# Reshaping a minibinder for a ParB/Sulfiredoxin domain protein

The target is a ParB/Sulfiredoxin domain-containing protein from an Anaerolineaceae bacterium, possibly just one domain of it: MQGTYMTIKTRNGLFQSALRRGFWKRLKRRLHQQPTYLEAFEQWQARTRLKGRTDCGVDSIPIKHIVGSLGRSREFDRDFMPLDDSVELRWQRLIRLYLTGITLPPIDVYLTDDGYYIIDGNHRVSVSSFLNIEYVDAHVIRLYSNVSQTSL

The starting design is a 65-residue minibinder: MEDFIREYAGDPEFLEFFEELEKREDDLDVGPSLRDPAYRRAFYRWMRREFRRWLRRRRAAAAAA

The predicted pose of the binder on its target:
């Protein structure tokens, strides 16, 4: 009975715990003068010139090397904790699947010299990060680039 | 609160205090009320007072050693 009660309370409270952990981790990052948000992939594009790409297949990648994502969504912070309630329903659905033993599909990422950028899978990474999982399966597309120089 | 970060960011003593405070986060009731600006302001004031208290204890222990 204690385990069942804890499971029900834990599921409803897990998103609130993720919001709280995000606040503490963001405050810690700011006190250490570290980035608190994910980089938008457009910022990488603006400072580089794409030379080519290679499909590397599925690999297990470390979450700590995921530095950004496509778009400017303000759903998750640099540690992939939620920033507000907007993601609550989808986040709760995914963590329930995970806790019941369902394997989540690989995320999609670009690999750059600066780290990984998520094409698709932000919520899956967030749930994994909250559960202290260090690696996620990802379909990796390697991007080759030079530093972009602004012409006059 | 940008003023709070500006004052304490990079401060070695405050960072040490913050690591000890973070270990107790489950004992601290900082939950969903952090969305409330008034609560957030009160939380930063409380944290500043706790840091001063912690620092006094730390200095007193060092003087006794």
């Amino acid at each position: 009975m204690q385990g069942t009660y804890m499971t029900i309370k834990t599921r409803n409270g897990l998103f609130q715990s993720a919001l709280r952990r995000g606040f503490w981790k963001r405050l810690k990052r700011r006190l250490h003068q570290q980035p608190t948000y994910l980089e938008a992939f457009e910022q990488w594009q603006a400072r580089t010139r794409l030379k080519g790409r290679t499909d590397c297949g599925v690999d297990s990648i470390p979450i700590k090397h995921i530095v950004g994502s496509l778009g400017r969504s303000r759903e998750f912070d640099r540690d992939f904790m939620p920033l507000d309630d907007s993601v609550e329903l989808r986040w709760q659905r995914l963590i329930r699947l995970y806790l019941t033993g369902i394997t989540l599909p690989p995320i999609d990422v670009y690999l750059t010299d600066d780290g990984y950028y998520i094409i698709d899978g932000n919520h899956r990474v967030s749930v994994s990060s909250f559960l202290n999982i260090e690696y996620v399966d990802a379909h990796v597309i390697r991007l080759y680039s030079n530093v972009s120089q602004t012409s006059l | 609160m940008e003023d709070f970060i500006r004052e304490y960011a990079g401060d070695p003593e405050f960072l040490e205090f913050f690591e000890e405070l973070e270990k107790r986060e489950d004992d601290l009731d900082v939950g969903p009320s952090l969305r409330d600006p008034a609560y957030r302001r009160a939380f930063y004031r409380w944290m500043r007072r706790e840091f001063r208290r912690w620092l006094r204890r730390r200095r007193a222990a060092a003087a006794a050693a």

The site centers on a helical stretch of the target, where Phe23, Trp24, Leu27 and Leu31 form a hydrophobic face bordered by Arg20, Lys28 and Arg30. The binder meets it with three helices and their connecting loops.

Every structure and binding outcome here is a computed prediction, with no assay behind it. Each step applies script-chosen replacements to the parent sequence, meaning the best design so far.

## Step 1: E2Q/F14Y/L15A/R35E

In mutant E2Q/F14Y/L15A/R35E, predicted binding is diminished. The binder gives up Glu2's salt bridge to target Arg30, along with the packing of Phe14 and Leu15 against target Leu31. Reversing the charge at binder position 35 breaks its salt bridge to target Asp85. In a shifted pose, Glu35 reaches the target's Arg30 and Tyr37 instead, apparently too little compensation.

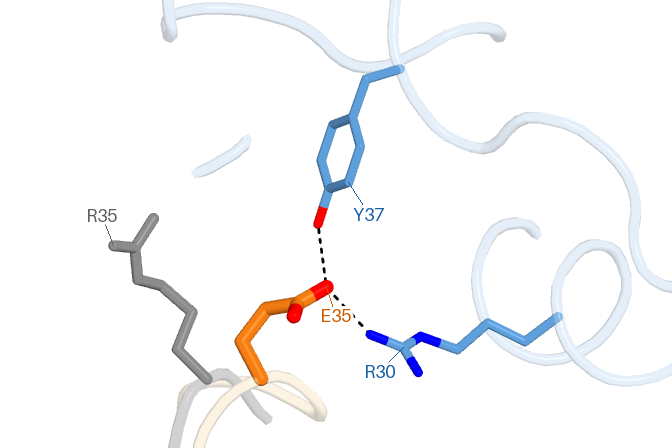
R35E near target Arg30 and Tyr37, old binder overlaid on the new pose, with the old side chain gray, the new one orange and target residues blue. The close-ups each come from a single predicted structure, whose polar contacts are dashed; the text counts only contacts that most of the models share.

## Step 2: I5L/F18L/E22M/R35A

The predicted effect of I5L/F18L/E22M/R35A is strongly detrimental. No reliable pose emerges, so only the old contacts offer clues. Binder Glu22 and Arg35 pair with target Lys28 and Asp85, salt bridges that methionine and alanine cannot make. The binder's hydrophobic contacts at 5 and 18 are reshaped too.

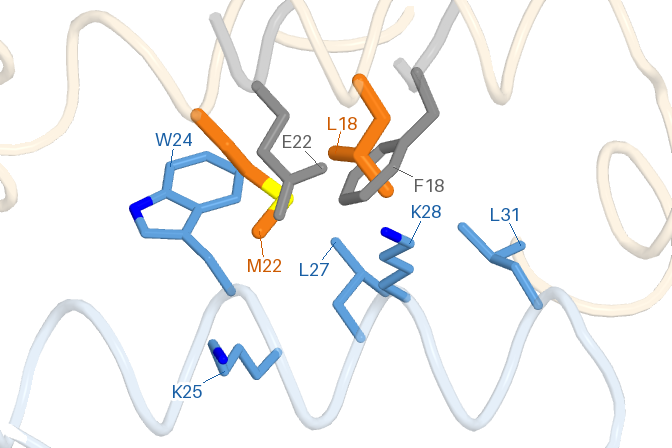
F18L and E22M near target Trp24, Leu27, Lys28 and Leu31.

## Step 3: I5F/L15A/E16Y/E25A

I5F/L15A/E16Y/E25A is predicted to leave the binder far less potent than the parent sequence. Its placement becomes uncertain. Alanines shorten side chains that rested on the target's Leu31, His32 and Trp24, while binder Phe5 may be too bulky beside target Arg30 and Leu31.

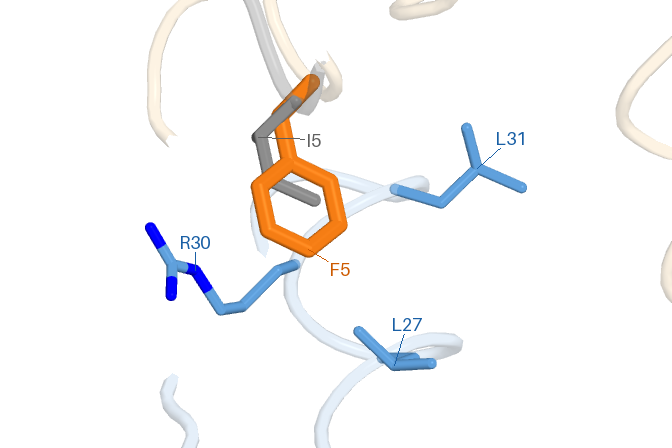
I5F near target Leu27, Arg30 and Leu31.

## Step 4: E2W/F4Y/F18M

With E2W/F4Y/F18M, modelled binding falls sharply. Binder Trp2 lies against the target's Leu27, Arg30 and Leu31, but cannot pair with the arginine's charge. Binder Met18 keeps most of phenylalanine's contacts, Tyr4 makes no lasting one, and Ile5 loses its grip as the pose moves. New hydrophobic contact evidently does not guarantee a gain.

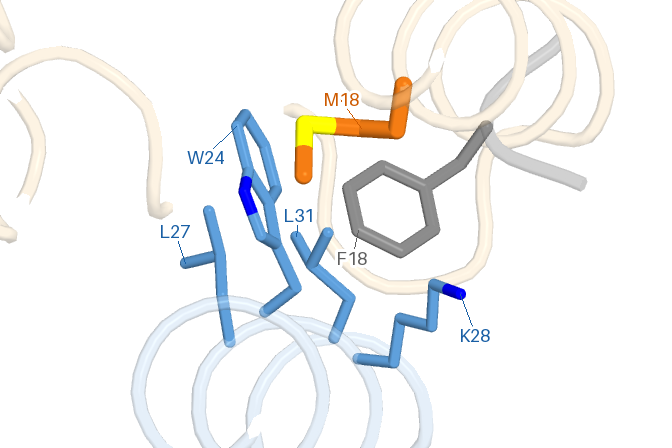
F18M near target Trp24, Leu27, Lys28 and Leu31.

## Step 5: E2K/L15I/V30S/M47K

The computed effect of E2K/L15I/V30S/M47K is severely unfavorable. The binder finds no dependable position. Its Lys2 would face a like charge in target Arg30, while Ser30 and Lys47 put polar groups where hydrophobic ones met target Trp24 and Leu27. Any of these could contribute, as could the altered branching at binder position 15.

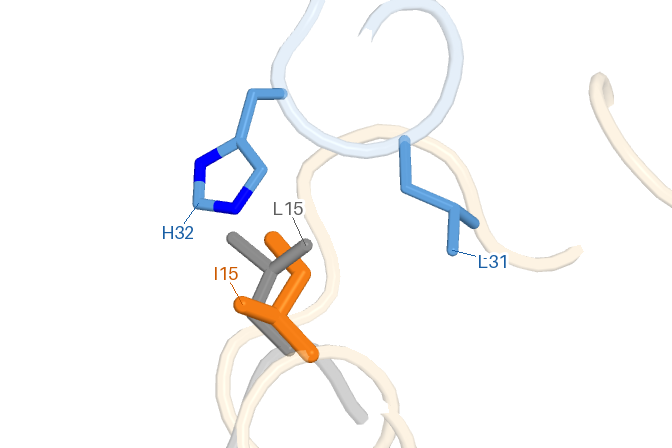
L15I near target Leu31 and His32.

## Step 6: Y8D/F18Y/L21F/E22F

Y8D/F18Y/L21F/E22F is expected to make the binder much less potent. No trustworthy pose is available, but larger aromatics at binder positions 18, 21 and 22 could crowd target Trp24. The salt bridge to target Lys28 also becomes impossible, and binder Asp8 brings a charge near target Leu31.

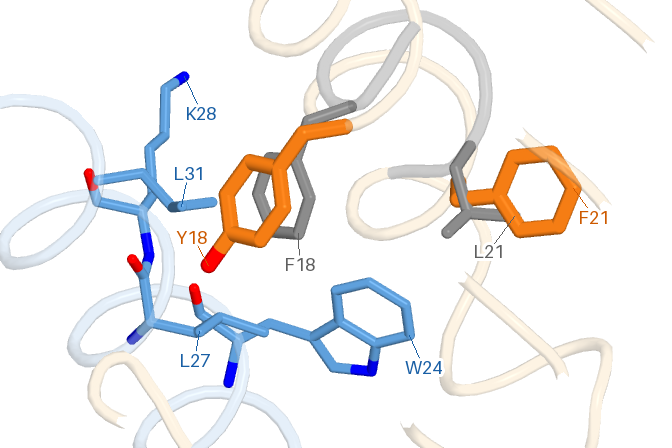
F18Y and L21F, overlaid on the earlier pose, near target Trp24, Leu27, Lys28 and Leu31.

## Step 7: F14M/F18L/R35L

In mutant F14M/F18L/R35L, predicted binding is enhanced. The binder's Met14 only grazes target Leu31, and its Leu18 retains just the contact with target Leu27. Binder Leu35 trades a salt bridge for packing against target Asp84 and Asp85.

The smaller side chains may let the second helix settle differently: binder Glu19 and Glu25 now pair with target Lys28 and Arg20, and binder Glu22 leans on target Trp24. F18L also appeared in step 2, so its company matters. This becomes the parent sequence.

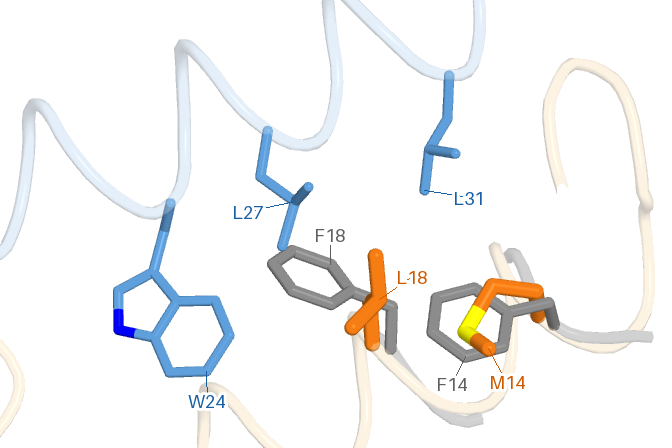
F18L and F14M near target Trp24, Leu27 and Leu31, with the old binder overlaid on the new pose.

## Step 8: E16R/D26I/P32G/L34P

The predicted effect of E16R/D26I/P32G/L34P is favorable. Binder Ile26 leaves aspartate's contacts with target Thr10 to pack against target Trp24. Gly32 gives up proline's packing on target Gln16 and Leu19, but hydrogen-bonds through its backbone to target Arg20. Binder Pro34 spans the target's Leu19, Arg20 and Phe23, where leucine reached only Phe23. Binder Arg16 stays off the interface.

Flexible glycine and rigid proline plausibly refit the loop to the target. The pose shifts, the new salt bridges from step 7 disappear, and binder Leu18 moves onto target Trp24. All four replacements carry forward.

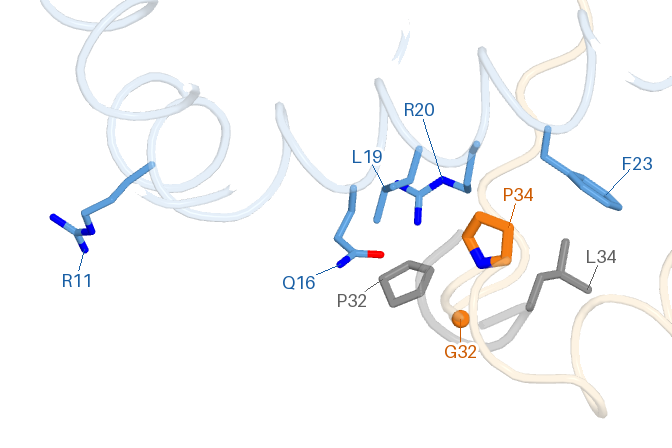
L34P and P32G near target Gln16, Leu19, Arg20 and Phe23.

## Step 9: E2R/L15Q/L18Y/S33I

E2R/L15Q/L18Y/S33I is predicted to render the binder far less potent. Its Gln15 and Tyr18 add hydrogen bonds to the target backbone at Leu31 and Trp24. However, Arg2 cannot keep the salt bridge to target Arg30, and Ile33 makes no stable contact. The pose moves, pulling binder Phe4 and Ile5 off target Leu31, and these losses seem to outweigh the new bonds.

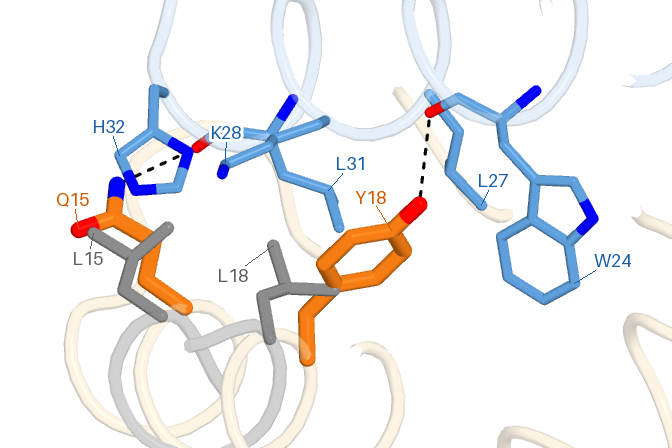
L18Y and L15Q near target Trp24, Lys28, Leu31 and His32.

## Step 10: F4H/A9G/L18I/F43Y

With F4H/A9G/L18I/F43Y, computed binding drops steeply. The binder's more polar His4 abandons target Leu27 and Leu31, and Gly9 remains marginal. Binder Ile18 gains target Leu27, while Tyr43 loses it but hydrogen-bonds to target Trp24. In the shifted pose, binder Pro34 and Tyr39 leave target Phe23, suggesting poorer coverage of the hydrophobic face.

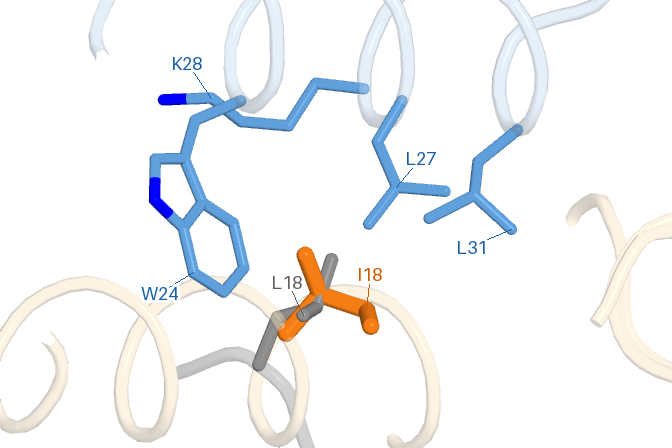
L18I near target Trp24, Leu27 and Leu31, with the old binder overlaid on the new pose.

## Step 11: I5V/E7R/E13D

The modelled effect of I5V/E7R/E13D is about neutral. The binder's shorter Val5 keeps target Arg30 but no longer reaches Leu31, and binder Asp29 picks up a salt bridge to target Arg20. Binder positions 7 and 13 have no lasting contact before or after, which may explain their tolerance. The parent sequence stays.

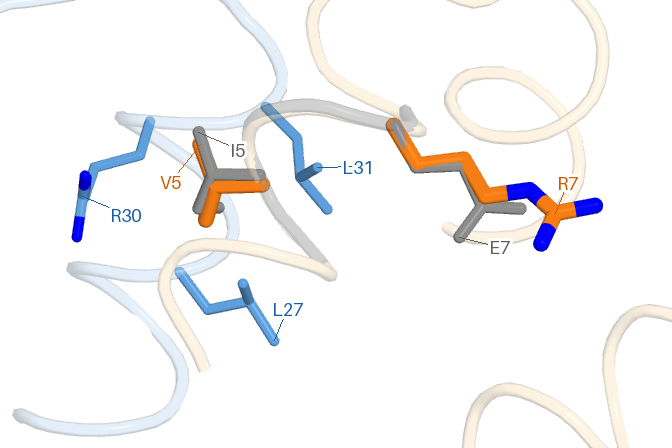
I5V and E7R, shown with target Leu27, Arg30 and Leu31.

## Step 12: I5L/L15V/L18F/R40K

I5L/L15V/L18F/R40K is expected to make the binder less potent. Its restored Phe18 adds contacts with target Leu27 and Lys28, and Val15 and Lys40 keep their predecessors' partners. Binder Leu5 and Phe4 both lose target Leu31, though. That may matter, but the contacts do not clearly explain the decline.

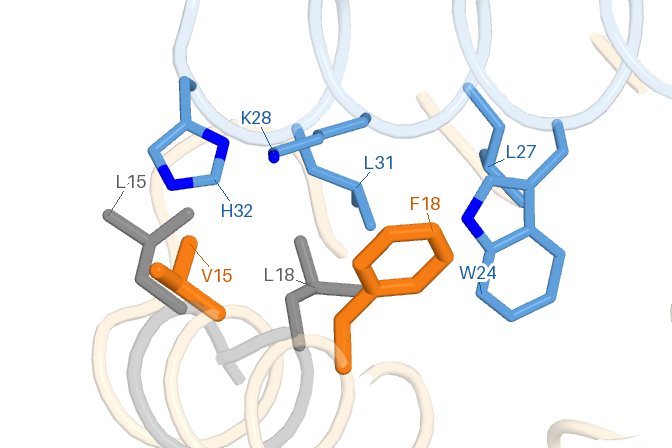
L18F and L15V near target Trp24, Leu27, Lys28, Leu31 and His32.

## Step 13: I5L/Y8V/S33H/P34M

In mutant I5L/Y8V/S33H/P34M, predicted binding is greatly diminished. The binder cannot be placed with confidence. Its Tyr8 and Ser33 only skimmed the target, whereas Ile5 and Pro34 packed against it. Losing the proline could loosen the loop over target Leu19, Arg20 and Phe23, though that replacement is not tested alone.

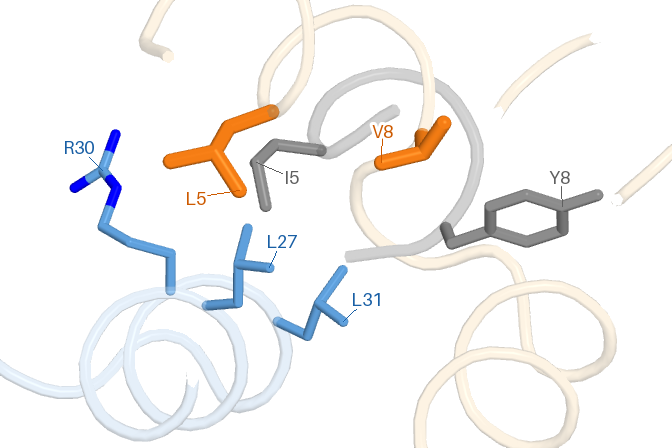
I5L and Y8V near target Leu27, Arg30 and Leu31.

## Step 14: A9F/L15F/S33T

The predicted effect of A9F/L15F/S33T is detrimental. Binder Phe9 reaches target Gln33, Phe15 keeps leucine's partners, and Thr33 hydrogen-bonds to target Gln16. Yet the backbone hydrogen bond between binder Gly10 and target Leu31 disappears, as does packing there by binder Phe4 and Met14. The added rings may hold the binder away from this end of the site.

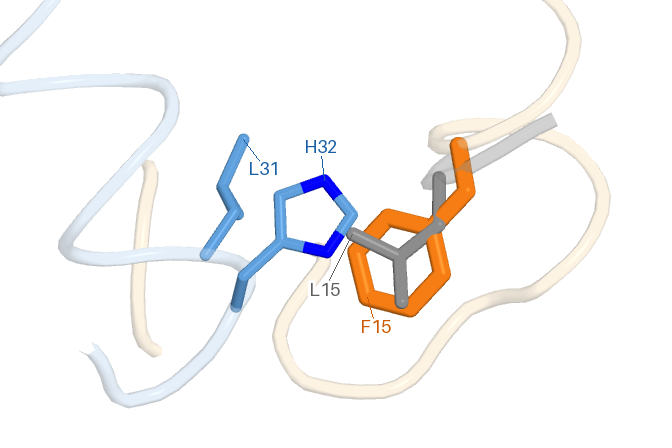
L15F near target Leu31 and His32.

## Step 15: I5V/K23A/Y44F/R58Q

I5V/K23A/Y44F/R58Q is predicted to render the binder more potent. Without tyrosine's hydroxyl, binder Phe44 packs against target Leu27 as well as Phe23, a natural match for this nonpolar patch. Binder Met1 also reaches target Leu27, while Val5 and the Asp29 salt bridge behave as in step 11.

Binder positions 23 and 58 lie off the interface, but removing their positive charges could help against such a basic site. No single replacement can take the credit, and all four enter the parent sequence.

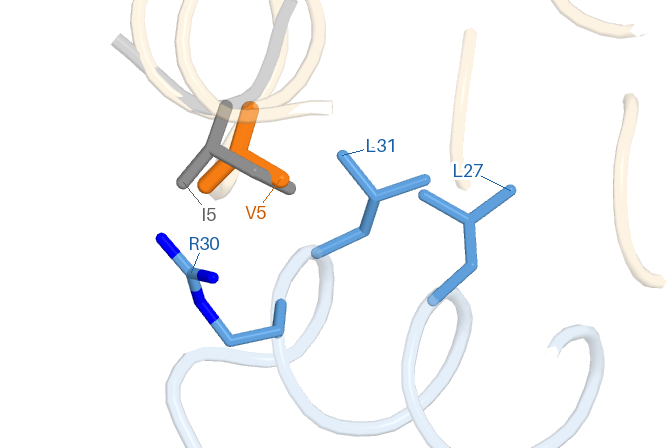
I5V near target Leu27, Arg30 and Leu31.

## Step 16: E22W/G31Q/Y39R/R40L

With E22W/G31Q/Y39R/R40L, modelled binding is much weaker. Binder Trp22 still touches target Trp24, but loses glutamate's hydrogen bond to it and salt bridge to target Lys28. Binder Arg39 drops tyrosine's packing on target Arg20 and Phe23, perhaps through charge repulsion. Leu40 keeps its contact and Gln31 has none, while neighboring binder Gly32 loses its bond to target Arg20.

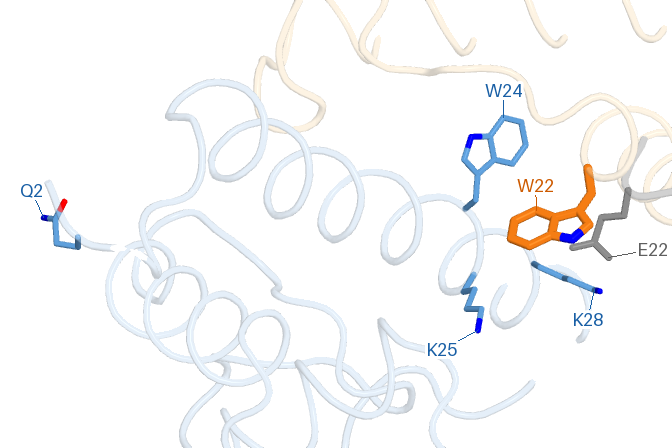
E22W near target Trp24, Lys25 and Lys28.

## Step 17: Y8I/L21A/D27E/D29Y

The computed effect of Y8I/L21A/D27E/D29Y is strongly unfavorable. Binder Ile8 gains packing on target Leu31, and Glu27 a salt bridge to target Arg21. But binder Ala21 scarcely reaches target Trp24, and Tyr29 forfeits aspartate's bonds to target Ser17 and Arg20. Binder Gly10's backbone bond goes too, and the losses appear to dominate.

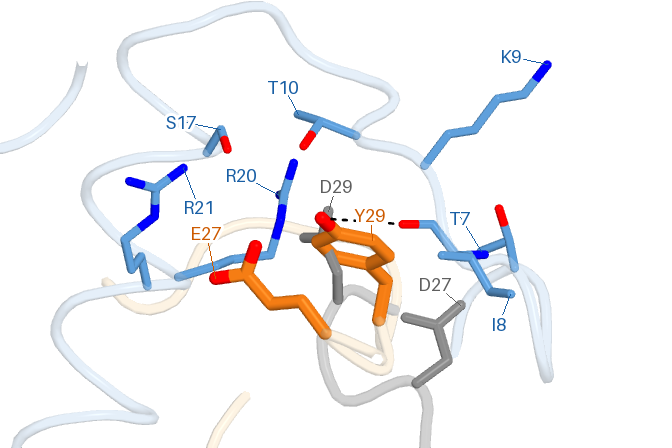
D29Y and D27E near target Thr7, Ser17, Arg20 and Arg21.

## What this target wants

The best design, from step 15, combines the replacements of steps 7, 8 and 15: MEDFVREYAGDPEMLRFLEELEAREIDLDVGGSPLDPAYRRAFFRWMRREFRRWLRRQRAAAAAA

It has a confidently modelled interface and is predicted to bind far better than the starting design.

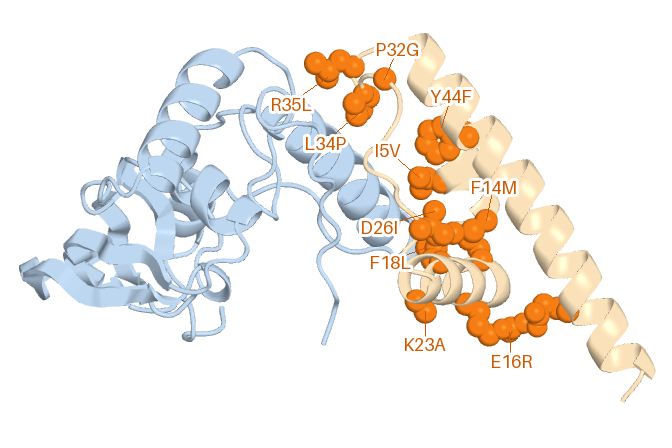
The final complex, with the target pale blue, the binder pale orange and side chains that differ from the start as orange spheres.

The predictions favor hydrophobic cover for the target's Phe23, Trp24, Leu27 and Leu31. The binder supplies it with aromatics at 4, 39, 43 and 44, leucines at 15, 18, 21 and 28, and methionines at 1 and 47. Leucine seems to suit binder position 18, although phenylalanine and tyrosine touch more of the target.

Around that core, they favor acids facing the target's basic residues: binder Glu2 with Arg30, Glu22 with Lys28, and Asp29 with Arg20. They also favor the binder loop in which Gly32 bonds to target Arg20 and Pro34 and Leu35 pack around target Leu19, along with the backbone bond from binder Gly10 to target Leu31.

They disfavor removing those acids, adding positive charge opposite the target's arginines, and crowding Trp24 or Leu31 with extra rings. Every variant that replaces binder Glu2, Leu15 or Glu22 is predicted to bind less well than its parent sequence. Since replacements always come in groups, these preferences remain inferences.